The target is the Sm domain of chicken (Gallus gallus) Enhancer of mRNA-decapping protein 3.

Target sequence: MATDWLGSIVSINCGESLGVYQGRVSAVDQVSQTISLTRPFHNGVKCLVPEVTFRAGDITELKILEIP

Starting nanobody, numbered sequentially along the chain: QVQLVESGGGLVQPGGSLRLSCAASGFTSSDRSPMAMGWFRQAPGQGLEAVAAIIVGLGLTVYADSVKGRFTISRDNSKNTLYLQMNSLRAEDTAVYYCAARTSSTFTLNSGWDYWGQGTLVTVSS

The two are predicted to dock like this:
Amino acid sequence: MATDWLGSIVSINCGESLGVYQGRVSAVDQVSQTISLTRPFHNGVKCLVPEVTFRAGDITELKILEIP
Amino acid sequence: QVQLVESGGGLVQPGGSLRLSCAASGFTSSDRSPMAMGWFRQAPGQGLEAVAAIIVGLGLTVYADSVKGRFTISRDNSKNTLYLQMNSLRAEDTAVYYCAARTSSTFTLNSGWDYWGQGTLVTVSS
């Protein structure tokens, strides 16, 4: 299933300029090719926003840290 | 033993279409899918180029800029078969196309691919 890992904790590397985010996968939109994380951390620091969204094309590395 | 077998290559005219298939077998864990699958190509005298990849558990797809809008990667989850629909083909798409897979928990587009097929030739010529 394309959403089998919904709710997983992942680490997303967006390259040197944007850095690394970690959080729980809250949504995957296959039409827009985006992935959203709740309770995100950016470079080890909790983000002020409750959710961040990434385009798949901006991801240089993705790690699955915990599967639900 | 993991095996990837490509098929569907051939001779096609510019502007034409072709669909490549990659049958994957031999993954040792029960019901385990690879973490990601992808297509790479190598034109004569050129290095290996990533064409498209899919992160299987998330359904996310990534494409090289040179093929966006023309190629579509997809996967039949029930058959562990990867596809590449190639439309609006151009002479520069001529290459041997390779299917690749990875099983680690990390995805990177240009490295870390564990398994490779033997390739299928696509020739785009008048």

Every structure and effect described here comes from a computed prediction of the interface, not from measurement.

The first candidate carries I55S in the nanobody's CDR2 loop, and its predicted binding is weaker than that of the starting design, our initial reference. Ile55 rests against the target's Trp5, whereas the serine version cannot be placed on the target with confidence. A small polar side chain is probably poor cover for that aromatic ring.

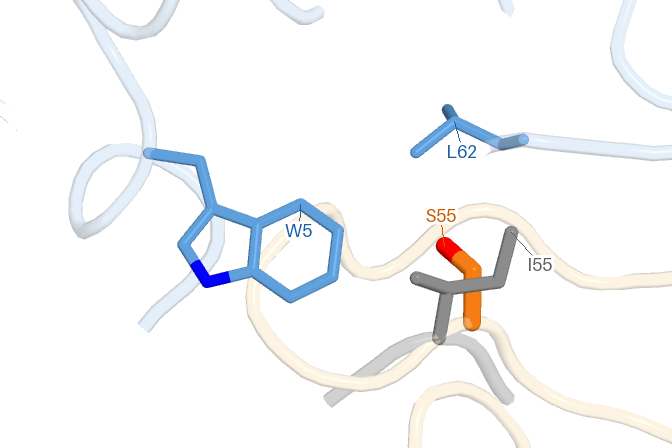
I55S beside target Trp5 and Leu62, with the old side chain in gray, the new one in orange and target residues in blue. Each close-up shows one of several predicted models, with close polar atoms joined by dashes; the text goes by what most predictions agree on, which may be fewer bonds.

L58N, also in CDR2, underperforms in silico. Leu58 nestles among the target's Trp5, Ile35 and Leu62, and no reliable binding arrangement emerges with asparagine. The two side chains are similar in size, which suggests that the trouble is a polar amide in greasy surroundings.

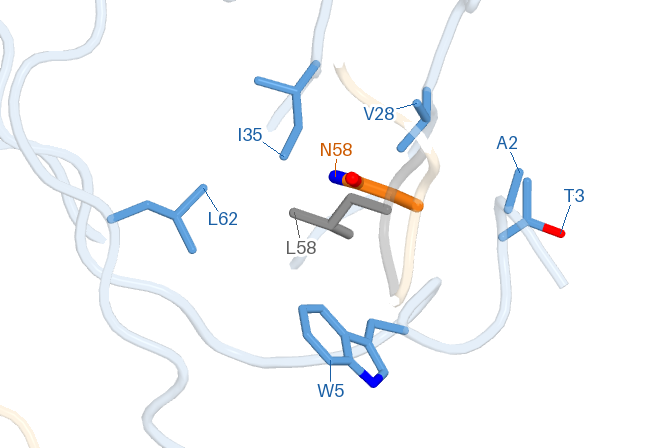
L58N laid onto the reference pose, near target Trp5, Val28, Ile35 and Leu62.

Tyrosine at the same position, L58Y, is disfavored by the calculation. Leucine's hydrophobic contacts again give way to an uncertain placement. Tyrosine offers plenty of nonpolar surface, but it is longer, flatter and tipped with a hydroxyl, so this site seems to care about shape as well as polarity.

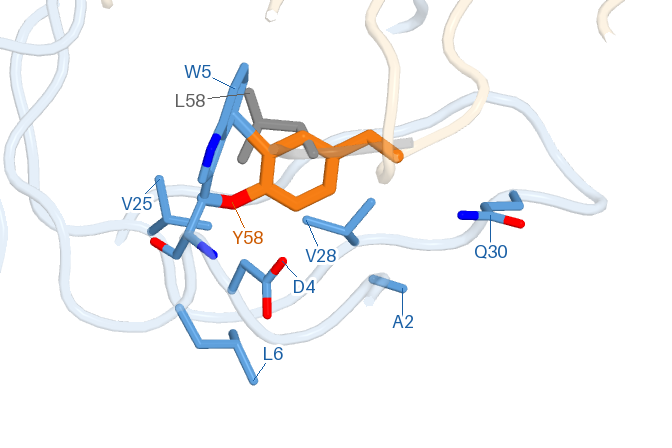
L58Y with target residues including Trp5, Leu6, Val25 and Val28.

The CDR2 mutation L60A gives a predicted loss. Leu60 lies across the target's Val28, Gln33, Ile35 and Ala56, and the alanine version yields no trustworthy complex. A lone methyl group presumably cannot span that patch.

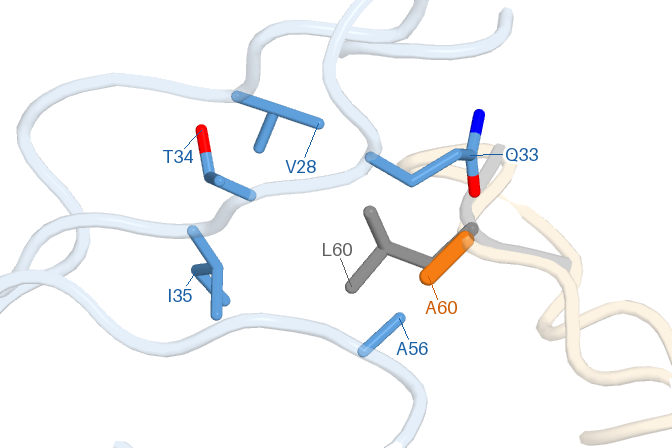
L60A laid onto the reference pose, near target Val28, Gln33, Ile35 and Ala56.

With V62P, further along CDR2, predicted binding is weaker. Val62 leans on the target's Ala56, while proline leaves the nanobody's placement unresolved. Proline restricts the backbone and lacks an amide hydrogen, so it may disturb neighboring binder residues along with this contact.

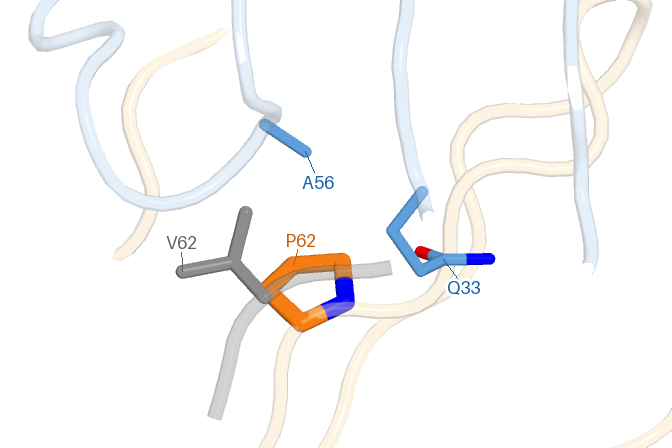
V62P beside target Gln33 and Ala56.

In CDR3, L109F outperforms the starting design in silico and becomes the reference. Leucine and phenylalanine both merely graze the target's Thr60, and the binder's Thr108 loses its contact with target Glu61. The contacts do not explain this gain.

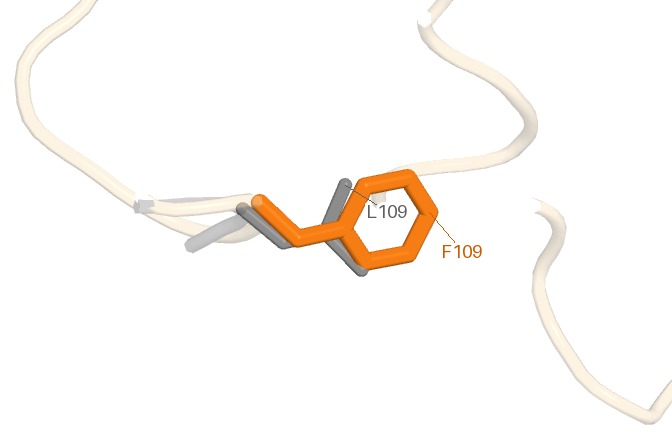
L109F, with no target residue close enough to be drawn.

Adding V56K in CDR2 brings a predicted loss, so valine stays. Val56 only brushes the target's Met1, and lysine finds no lasting partner. With so little contact at stake, the cause may lie within the loop, whose shape a branched valine could help to hold.

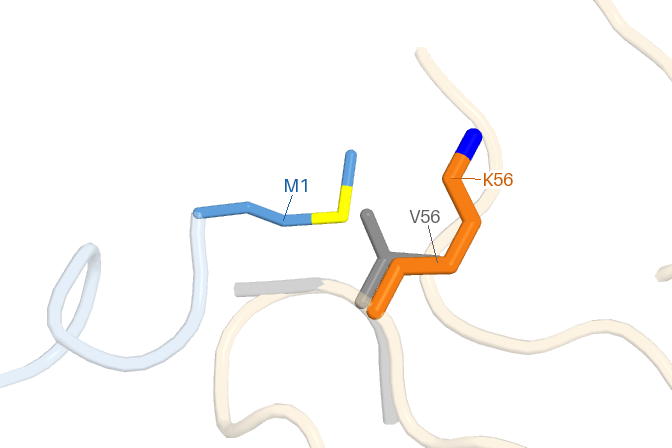
V56K near target Met1.

The calculation favors S105W in CDR3, and it joins L109F in the reference. Ser105 forms a backbone-to-backbone hydrogen bond with the target's Ile64. Tryptophan keeps that bond and also lays its side chain against Ile64, plausibly burying nonpolar surface that serine leaves open. Elsewhere, the binder's Ile55, Leu58 and Thr108 pick up contacts with target Leu62, Val25 and Glu61, respectively, while binder Leu60 parts from target Gln33.

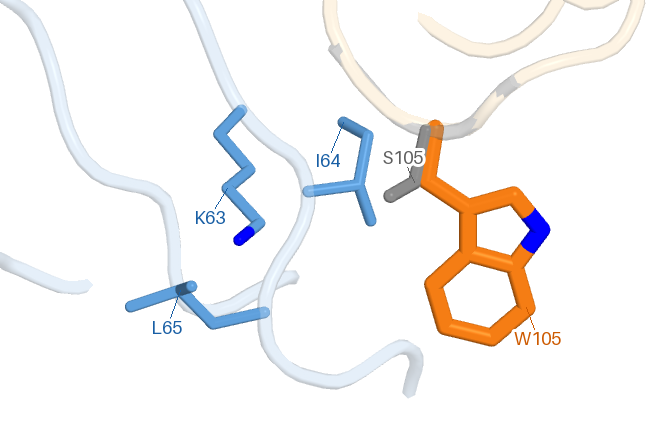
S105W alongside target Lys63, Ile64 and Leu65.

The next candidate, W105V, underperforms in silico, and tryptophan is retained. Valine preserves the backbone bond but rests against the target's Lys63 instead of Ile64. Binder Ile55 and Leu58 give up their contacts with target Leu62 and Val25, although other CDR2 contacts form. Valine seems too small to stand in for the indole ring.

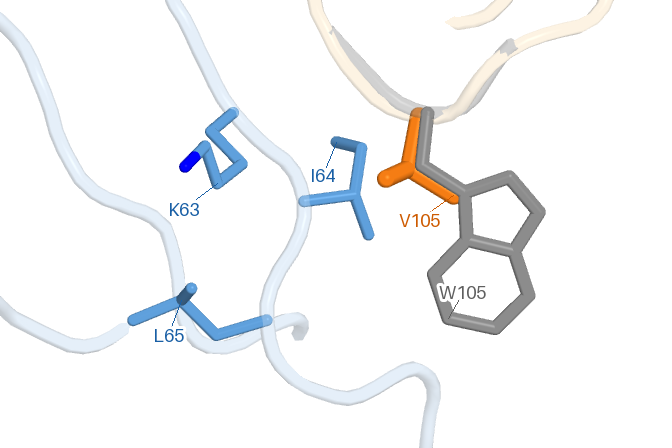
W105V alongside target Lys63, Ile64 and Leu65.

Predicted binding is stronger with S33Y in CDR1, which is carried forward with L109F and S105W. Neither serine nor tyrosine makes a consistent contact with the target. New packing appears elsewhere: binder Met35 meets target Ile64, and binder Ile55 and Trp105 both meet target Trp5. The tyrosine may therefore act indirectly, by influencing how the loops settle.

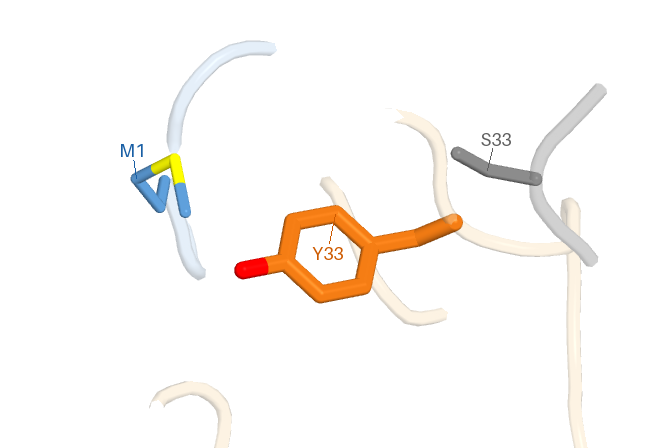
S33Y near target Met1.

Back in CDR2, T61A is disfavored by the calculation against this updated reference. Thr61 hydrogen-bonds to the target's Gln33, whereas alanine only skims that residue and target Ala56. Binder Met35 also loses touch with target Ile64. Removing the hydroxyl, which suits a glutamine amide, is the likely cost.

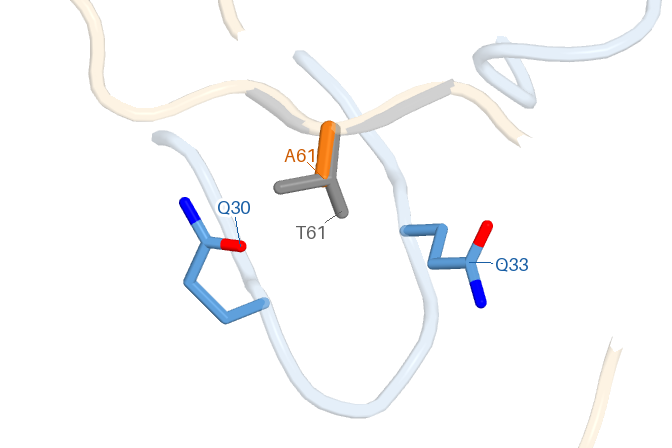
T61A beside target Gln30 and Gln33.

W105L produces a large predicted loss. In the current reference, the binder's Trp105 reaches across the target's Trp5, Ile64 and Ile67. Leucine keeps only the packing and backbone bond with Ile64. Other contacts lapse too, including binder Ile55 with target Leu62 and the hydrogen bond from binder Gly59 to target Gln30. Being hydrophobic is apparently not enough here without the breadth of tryptophan.

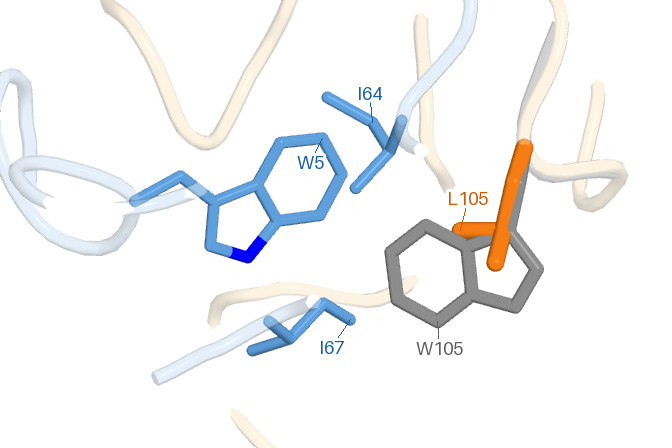
W105L among target Trp5, Ile64 and Ile67.

With T61Y, predicted binding is far weaker. Tyrosine lies against the target's Gln33 and bonds to it through the backbone, replacing threonine's hydrogen bond. Some contacts appear elsewhere, but binder Ile55 separates from target Trp5 and Leu62, and binder Gly59 trades target Gln30 for Gln33. Taken with the alanine result, this suggests that the position needs a compact hydrogen-bonding side chain, and that a bulky ring shifts CDR2.

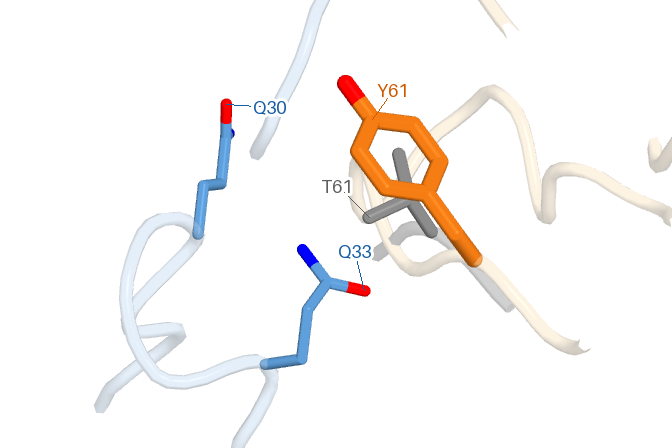
T61Y beside target Gln30 and Gln33.

The candidate with G57F in CDR2 underperforms by a wide margin in silico. Gly57 forms backbone hydrogen bonds with the main chain of target Asp4 and Trp5. Phenylalanine bonds to target Ala2 instead and presses against target Trp5 and Ile64, while the binder's Met35 and Ile55 both lose their hold on Trp5. The ring appears to win its contacts by displacing existing ones, where glycine lets the two backbones approach closely.

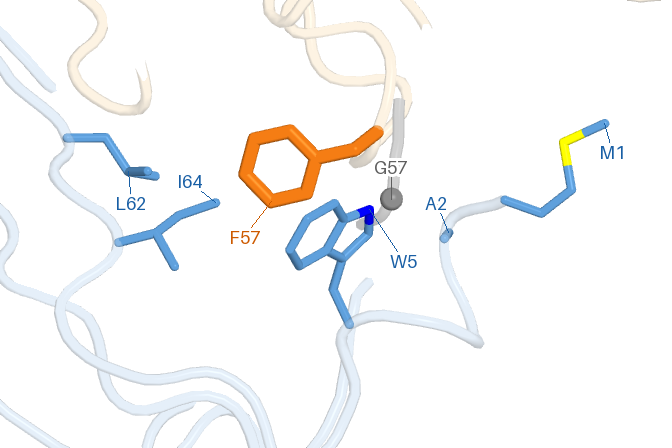
G57F with target Met1, Ala2, Trp5, Leu62 and Ile64.

L60A, now made in the reference carrying S33Y, S105W and L109F, is strongly disfavored by the calculation. Leucine covers the target's Val28, Ile35 and Ala56, and alanine once more leaves no dependable model of the complex. The gains in CDR1 and CDR3 do not seem to make this CDR2 contact dispensable.

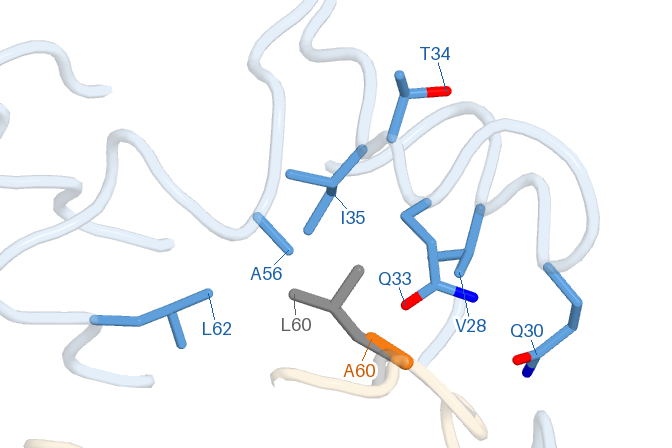
L60A laid onto the reference pose, with target residues including Val28, Ile35 and Ala56.

Removing a CDR3 side chain through W105G leads to much weaker predicted binding. The backbone bond to the target's Ile64 survives, but this position no longer covers target Trp5, Ile64 or Ile67. Every residue tried here makes that bond, so tryptophan's advantage most likely comes from its ring.

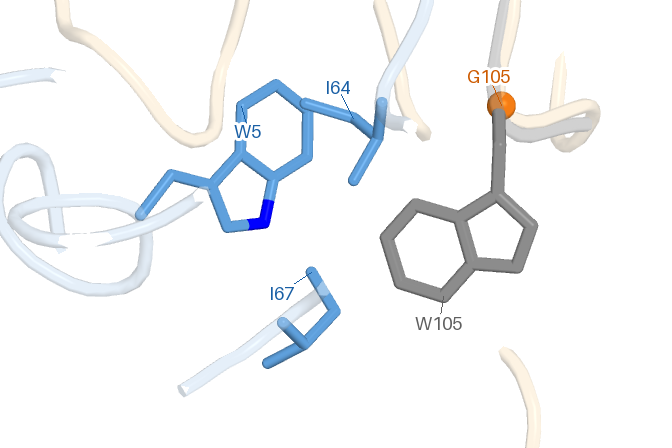
W105G among target Trp5, Ile64 and Ile67.

For G59S in CDR2, the result is a predicted loss, and the reference stands. Glycine and serine both hydrogen-bond through the backbone to the target's Gln30, so the contacts offer no explanation. The loop may prefer a backbone geometry that glycine adopts more easily.

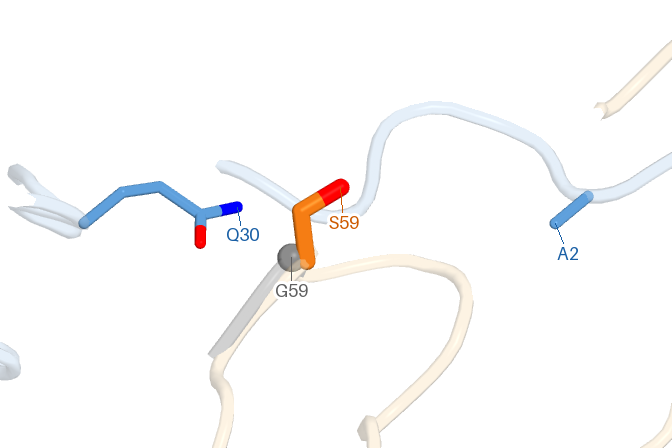
G59S near target Ala2 and Gln30.

The best design overall combines S33Y, S105W and L109F. Its predicted binding is far stronger than that of the starting nanobody, and its interface is modelled with moderate confidence.

Final sequence: QVQLVESGGGLVQPGGSLRLSCAASGFTSSDRYPMAMGWFRQAPGQGLEAVAAIIVGLGLTVYADSVKGRFTISRDNSKNTLYLQMNSLRAEDTAVYYCAARTSWTFTFNSGWDYWGQGTLVTVSS

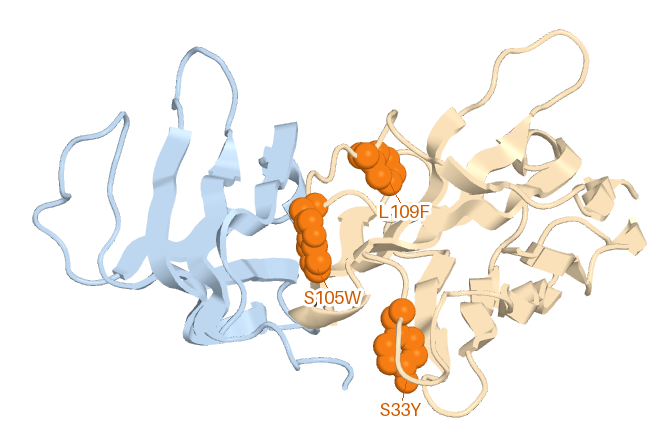
The whole final complex, with the target in pale blue, the binder in pale orange and the side chains from S33Y, S105W and L109F as orange spheres.

For this target, the predictions favor a binder that combines well-fitted hydrophobic side chains with backbone hydrogen bonds. In CDR2, that means aliphatic residues: Ile55 and Leu58 against target Trp5 and Leu62, and Leu60 across target Val28, Ile35 and Ala56. Between them, glycine is preferred at binder positions 57 and 59, where the backbone does the bonding, and the compact, polar Thr61 suits target Gln33.

In CDR3, the predictions favor a broad aromatic side chain at position 105, with tryptophan spanning target Trp5, Ile64 and Ile67. The backbones of binder Trp105 and Phe107 pair with target Ile64 and Leu62, while binder Thr106 and Thr108 rest on target Glu61. From CDR1, Met35 adds cover for target Trp5 and Ile64. The binder's Tyr33 and Phe109 are favored too, despite making little or no direct contact.

The binder changes to avoid, by these calculations, are polar replacements at 55 and 58, smaller side chains at 60 and 105, lysine at 56, proline at 62, loss of the hydroxyl at 61, and added bulk at 57, 59 or 61, even when that bulk makes new contacts of its own.